The target is the molybdopterin synthase sulfur carrier subunit from Alteromonadales.

Target sequence: MMKVLFFAMLRERLECAELQLEQTQPTTVAEVLERLKARSEKWQATLENQELLAAINQRFVDFDASVQHGDELAFFPPVTGG

Starting antibody Fv, numbered sequentially along each chain: VH: QVQLQESGPGLVKPSETLSLTCTVSGFSVSDGTLHWVRQAPGKGLEWLGVILEENFRLYNTPFTSRLTISVDTSKNQFSLKLSSVTAADTAVYYCAREDDDSIAHWGQGTLVTVSS VL: EIVLTQSPDFQSVTPKEKVTITCRASQSVKKHLHWYQQKPDQSPKLLIKHASTLASGIPSRFSGSGSGTDFTLTINSLEAEDAATYYCQQGFKLPVTFGQGTKLEIK

The two are predicted to dock like this:
């Protein structure tokens, strides 16, 4: 299981601050993002319409980074974006 | 009228912990995206880190082992602790608030000198 | 980490001249590039946000342009109070980074 967090406008538009996601195989941040987009039309539109940043365990990472069991994965828009 | 003000000791001994407080008004620290930025004398600006909602903190890579950013909502303050300081940590330290569009509101800055 | 390289490092200019300062990013930041002015012993002051949008209270002689990797800050008809150091900044990717600065002096 991994915890996935959403901040700022992502949290507002998704109406979701966090969720738990089952990890059944090795995965990357990019692969997790694709799974989240597949949840609904709202999720896809929200997560595709802006640039995203990611962090694992409060350390920022690129989208090809591996996500491990028990990790906390966060998505947020650019820090100085509007 | 958003305002930020840094405070703390201006002199810190090598190997000790630098500790600064940013007192804010015109908004609650719980509602802002808050940054620490520093500037060594005669040098450029260096981003240290940011605190987001629910105490979510991100630090610039060189500082991940030494830096702590925290919030005290009862005093409407956020703070910086930088451990194991050296002369290279001598700088003016700024706290700043992100507006929706950018890092728009800056404190006056406070000089911290690391010296024996 | 995205490196921002400004040009020139220093420029001595005559009042009322047009001044151009450039910022080049080591990889695309799209429009997420901001400009600050810093006078001696003062904090940075936001001038331009998102490459081209003037910040509140900033005189119209300041303008910004660019997208991707190449950005320009322009001061049309320089005033004496514009003597300062200018920084570009990106937050498109973490860590947040600043250019090395461009110091403008009045001749």
């Amino acid at each position: 299981m991994m915890k996935v967090l959403f901040f700022a406008m992502l949290r507002e538009r998704l109406e979701c601050a966090e969720l738990q996601l089952e990890q059944t195989q090795p995965t990357t941040v990019a692969e997790v993002l694709e799974r989240l987009k597949a949840r609904s039309e709202k999720w896809q539109a929200t997560l595709e319409n802006q640039e995203l940043l990611a962090a694992i365990n409060q350390r920022f990472v690129d989208f090809d980074a591996s996500v491990q069991h028990g990790d906390e994965l966060a998505f947020f828009p650019p820090v100085t974006g509007g | 009228q958003v305002q930020l003000q840094e405070s703390g000791p201006g002199l810190v001994k090598p190997s000790e912990t630098l500790s600064l407080t940013c007192t804010v008004s015109g908004f609650s620290v719980s509602d802002g995206t808050l940054h620490w930025v520093r500037q060594a004398p005669g040098k450029g600006l260096e981003w240290l880190g940011v605190i987001l909602e629910e105490n979510f903190r991100l630090y610039n890579t060189p500082f991940t082992s030494r830096l702590t950013i925290s919030v005290d909502t009862s005093k409407n303050q956020f703070s910086l602790k930088l451990s194991s300081v050296t002369a290279a940590d001598t700088a003016v330290y700024y706290c700043a608030r992100e507006d929706d569009d950018s890092i728009a509101h800056w404190g006056q800055g406070t000089l911290v000198t690391v010296s024996s | 980490e995205i490196v921002l390289t400004q040009s020139p490092d220093f420029q001595s200019v005559t009042p009322k001249e047009k001044v151009t300062i450039t910022c080049r990013a080591s990889q695309s930041v799209k429009k997420h590039l901001h400009w600050y002015q810093q006078k001696p012993d003062q904090s940075p002051k936001l001038l331009i946000k998102h490459a081209s949008t003037l910040a509140s209270g900033i005189p119209s002689r300041f303008s910004g342009s660019g997208s991707g990797t190449d950005f320009t800050l322009t001061i049309n008809s320089l005033e004496a109070e514009d003597a300062a150091t200018y920084y570009c900044q990106q937050g498109f990717k973490l860590p947040v980074t600043f250019g090395q600065g461009t110091k403008l002096e009045i001749k």

All structures and outcomes here are a model's predictions, plausible but untested by experiment.

Q: What happens with E to P at heavy position 53 and G to Y at light position 91?

A: Predicted affinity decreases sharply. In the starting design, heavy E53 rests against target F7, and the backbone of light G91 hydrogen-bonds to target T80. The variant has no reliable pose, so its new contacts are unknown, but tyrosine may crowd the space beside T80.

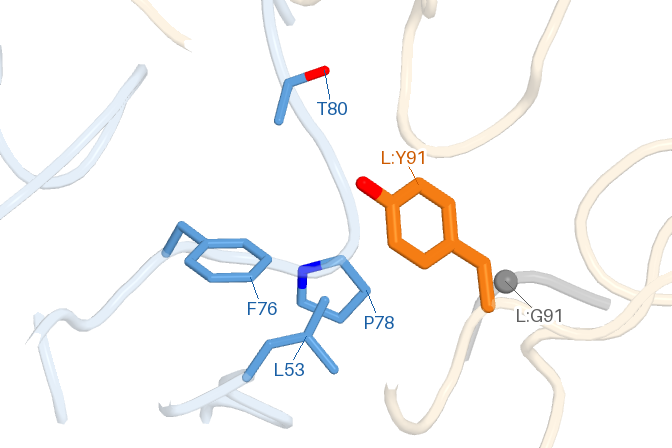
G to Y at light 91, with the old residue gray, the new one orange, and target L53, F76, P78 and T80 blue. The close-ups each come from a single predicted structure, whose polar contacts are dashed; the discussion ignores those that don't recur across predictions.

Q: How about L to Y at heavy position 58 with P to M at light position 95?

A: Predicted affinity decreases relative to the start, which remains the current lead. Heavy L58 lies against target Q58 and F76, and light P95 against target F60. The replacements cannot be placed confidently, though losing proline could loosen CDR-L3.

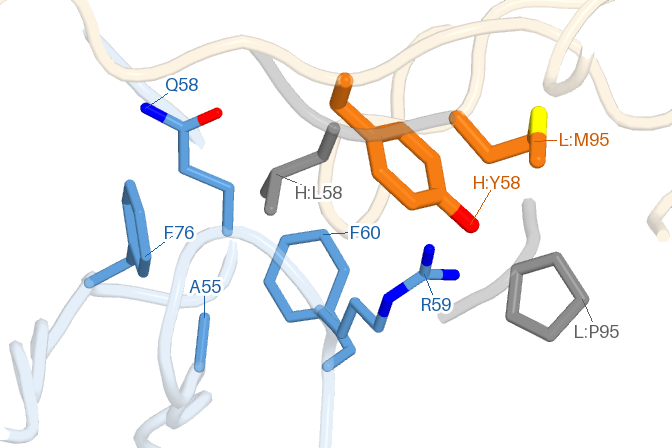
L to Y at heavy 58 and P to M at light 95, with target Q58, F60 and F76.

Q: What do E to M at heavy position 98 and F to Y at light position 92 do?

A: They bring a large decrease in predicted affinity. Heavy E98 touches target V79 and hydrogen-bonds to the target T80 backbone, while light F92 meets target E51. No dependable pose emerges, but methionine is probably a poor substitute for a polar hydrogen-bond partner.

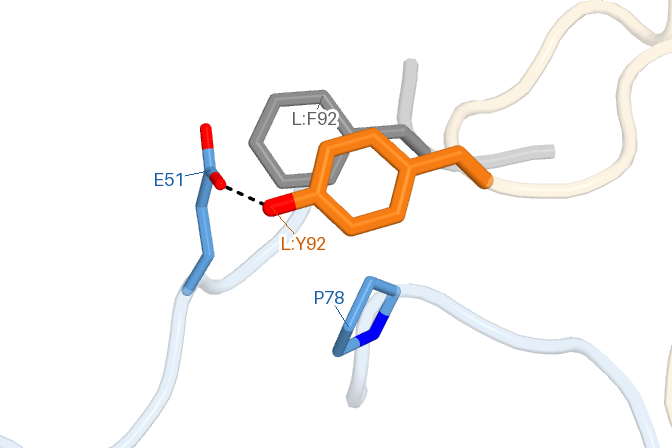
F to Y at light 92, with target E51 and P78.

Q: And E to L at heavy position 53 with L to F at light position 94?

A: Predicted affinity decreases steeply. Light L94 sits in a hydrophobic patch of target L53, F60, F76 and V79. A rigid ring may fit there less well, although the variant's placement is uncertain and the glutamate beside target F7 is also gone.

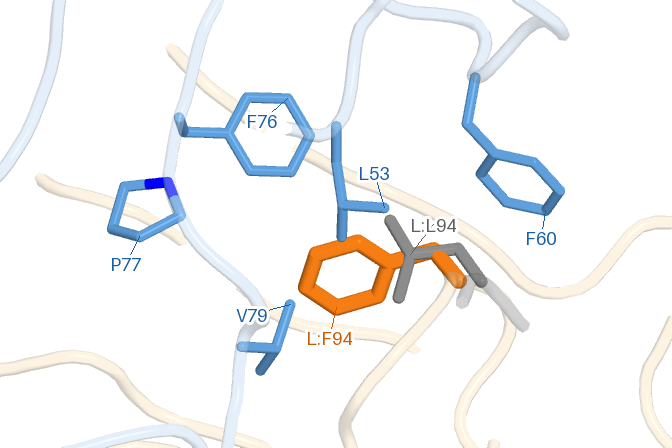
L to F at light 94, overlaid on the earlier pose with target L53, F60, F76 and V79.

Q: What if E to M at heavy position 53 accompanies G to Y at light position 91?

A: Predicted affinity again decreases greatly, with no trustworthy pose. Flexible methionine fares poorly just as proline does, which could reflect the shared tyrosine near target T80, the missing glutamate near target F7, or both.

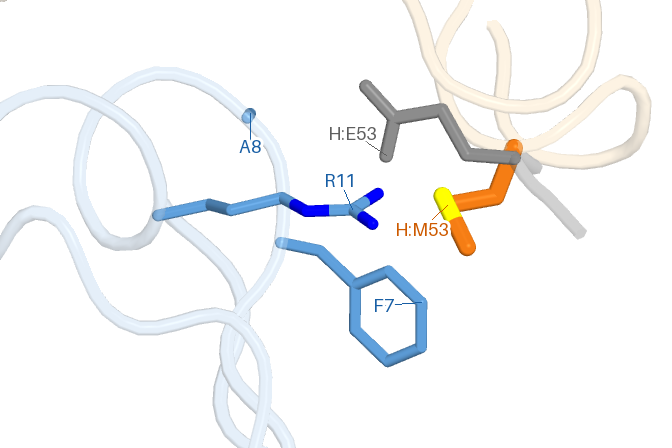
E to M at heavy 53, with target F7, A8 and R11.

Q: How do F to E at heavy position 56 and R to L at heavy position 57 fare?

A: Predicted affinity decreases markedly. In CDR-H2, F56 covers target L5, F7, Q58 and A74, and the heavy R57 backbone hydrogen-bonds to target Q58. The new arrangement is unresolved, but putting a charge on this mostly hydrophobic surface is likely costly.

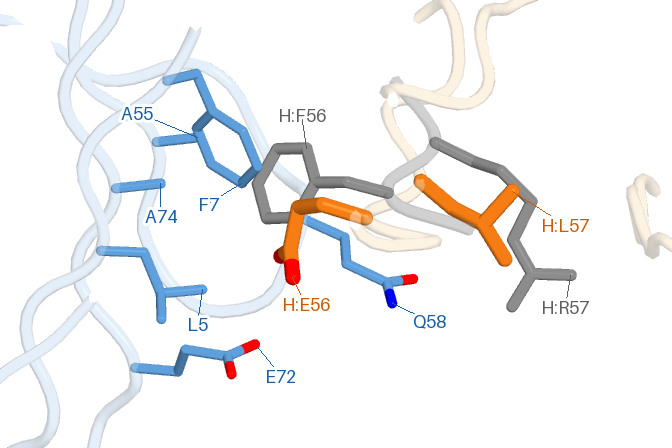
F to E at heavy 56 and R to L at heavy 57, with target L5, F7, Q58 and A74.

Q: What about L to Y at light position 94 and P to W at light position 95?

A: The result is a large decrease in predicted affinity. Both original residues lean on target F60. Bulky aromatics side by side may overfill that space, though the model offers no firm pose to confirm it.

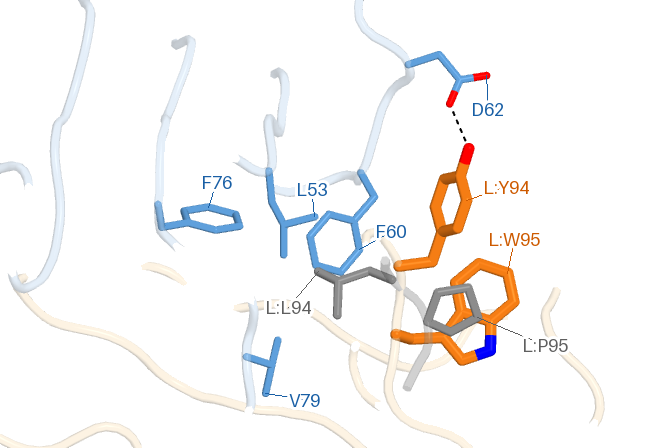
L to Y at light 94 and P to W at light 95, with target L53, F60 and F76.

Q: What follows from E to R at heavy position 53 and K to A at light position 30?

A: Predicted affinity decreases strongly. Alanine cannot keep the salt bridge between light K30 and target E51, and arginine at heavy 53 may repel nearby target R11. With the pose uncertain, either could be responsible.

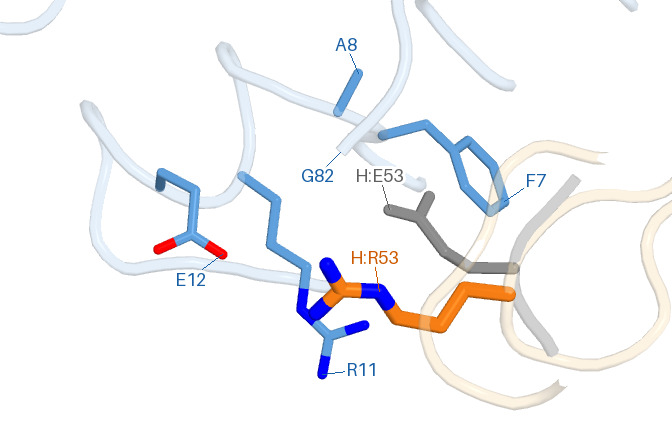
E to R at heavy 53, with target F7, R11 and E12.

Q: How does the design respond to L to N at light position 94 and V to E at light position 96?

A: Its predicted affinity decreases sharply, and no clear pose remains. Asparagine probably suits leucine's hydrophobic patch poorly. Light V96 has no consistent target contact in the current lead, but glutamate there could bury a charge.

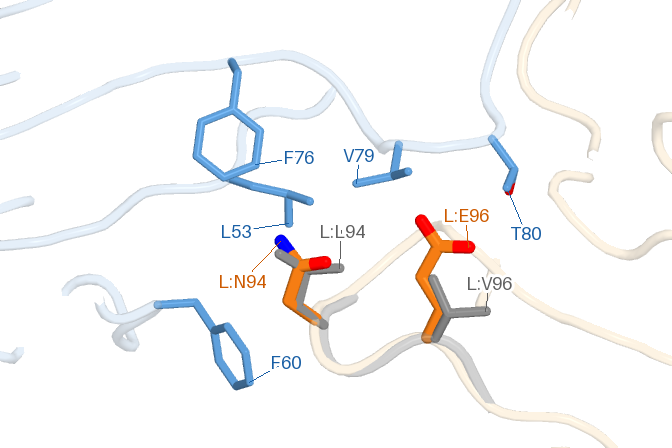
L to N at light 94 and V to E at light 96, overlaid on the earlier pose with target F60, F76, V79 and T80.

Q: What happens with E to P at heavy position 54 and R to I at heavy position 57?

A: Predicted affinity increases, and this variant becomes the current lead. Heavy E54's salt bridge to target R11 disappears, and proline makes no lasting contact. Heavy I57 keeps the backbone hydrogen bond to target Q58, and the heavy N55 backbone now bonds to Q58 too. Proline may hold CDR-H2 in a helpful shape, but neither change is tested alone.

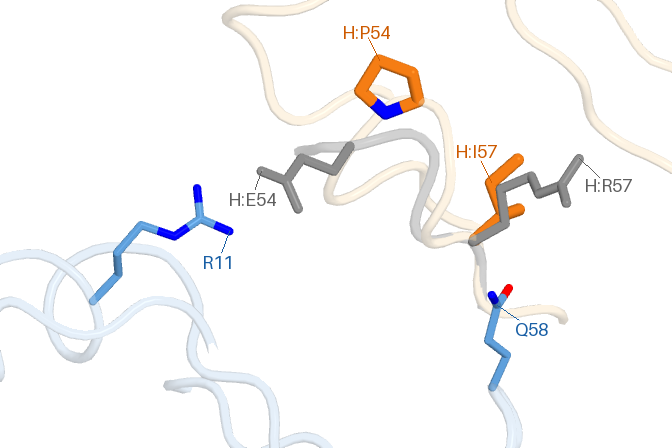
E to P at heavy 54 and R to I at heavy 57, with target R11 and Q58.

Q: On this background, what do F to S at heavy position 56 and G to N at light position 91 do?

A: Predicted affinity decreases greatly. In the current lead, heavy F56 contacts target F7, Q58 and A74, while the light G91 backbone bonds to target V79 and T80. The new contacts are unknown, but serine seems too small and polar to replace the ring.

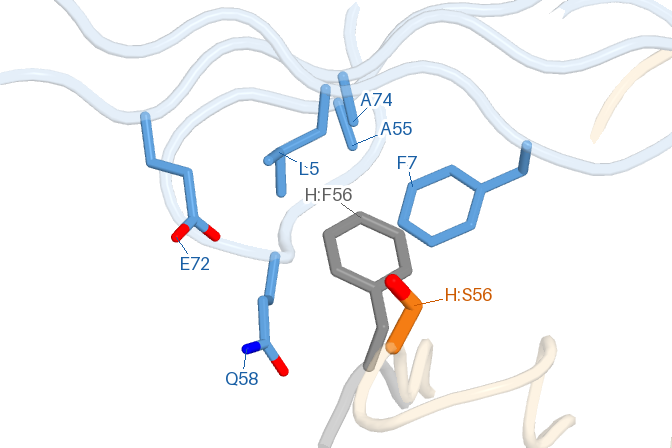
F to S at heavy 56, overlaid on the earlier pose with target F7, Q58 and A74.

Q: And F to P at heavy position 56 with G to E at light position 91?

A: Here too predicted affinity decreases steeply, without a settled pose. Proline lacks the broad face that covers target F7, and a side chain at light 91 may disturb the backbone bonds. The effects cannot be separated.

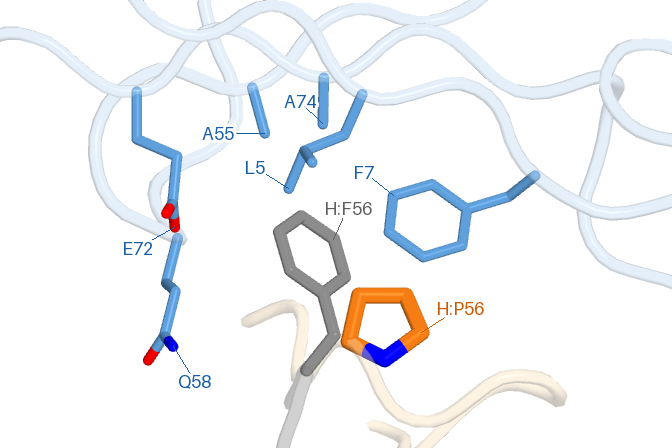
F to P at heavy 56, with target L5, F7, Q58 and A74.

Q: How about H to E at light position 50 with L to F at light position 94?

A: A large decrease in predicted affinity follows. Light H50 touches target G81, and light L94 touches target F60, F76 and V79. The variant cannot be positioned reliably, but the result fits the idea that this patch prefers leucine to a ring.

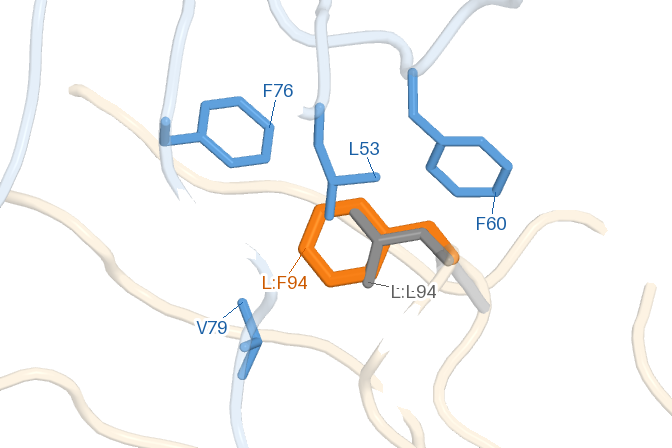
L to F at light 94, with target L53, F60, F76 and V79.

Q: What comes of E to N at heavy position 98 and F to G at light position 92?

A: Predicted affinity increases, so both changes join the current lead. Where heavy E98 rests on target V79 and T80, N98 hydrogen-bonds to the V79 backbone, and heavy L52 gains contact with V79. Light G92 gives up the contact with target E51 and only grazes target L53 and P78. Light H32 loses its contacts with target G81, and light G91 its bond to target V79. A short, neutral amide may suit the target's backbone here, though glycine could also contribute.

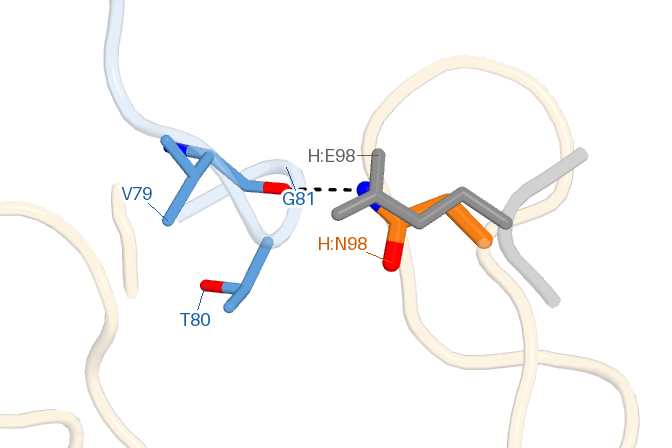
E to N at heavy 98, with target V79, T80 and G81.

Q: What about T to I at heavy position 33 and N to E at heavy position 98?

A: Predicted affinity decreases sharply. Heavy I33 touches target V79, as threonine does. Heavy E98 trades asparagine's bond to V79 for one to the target T80 backbone and rests on both residues. Heavy L52 gains contact with target F7, and heavy F56 with target A55. These contacts do not explain the loss.

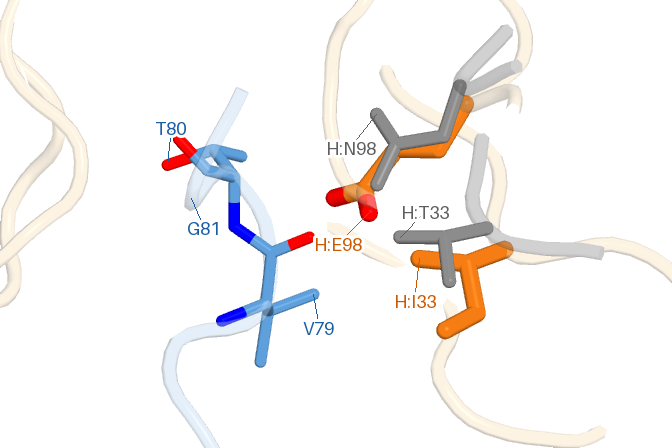
T to I at heavy 33 and N to E at heavy 98, with target V79, T80 and G81.

The best design overall carries heavy P54, I57 and N98 with light G92. Its predicted affinity is far above the start's, and its interface is modelled with confidence.

Final sequence: VH: QVQLQESGPGLVKPSETLSLTCTVSGFSVSDGTLHWVRQAPGKGLEWLGVILEPNFILYNTPFTSRLTISVDTSKNQFSLKLSSVTAADTAVYYCARNDDDSIAHWGQGTLVTVSS VL: EIVLTQSPDFQSVTPKEKVTITCRASQSVKKHLHWYQQKPDQSPKLLIKHASTLASGIPSRFSGSGSGTDFTLTINSLEAEDAATYYCQQGGKLPVTFGQGTKLEIK

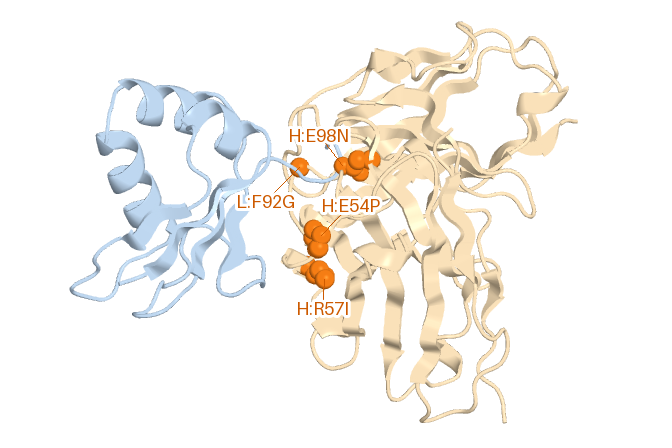
The final complex, with the target pale blue, the binder pale orange and the changed side chains as orange spheres.

What this target appears to want is close hydrophobic packing alongside backbone hydrogen bonds. The predictions favor an aromatic heavy F56 over target L5, F7 and A74, leucines at heavy 58 and light 94 around target F76, and light P95 against target F60. Target Q58 is held by the backbones of heavy N55 and I57, so loop shape probably matters there, with proline at heavy 54 part of the favored combination.

The target's tail, V79 to G82, hydrogen-bonds to heavy N98, the backbones of heavy D101 and S102, and light H34. Around it, the predictions favor a neutral amide at heavy 98 together with glycines at light 91 and 92. They also favor an acidic heavy E53, which pairs with target R11 in the final design, and a basic light K30 opposite target E51.

Because every variant pairs its changes, the warnings are inferences. The predictions argue against aromatic or polar residues at light 94, bulk at light 91 or 95, losing the ring at heavy 56, and removing the negative charge at heavy 53.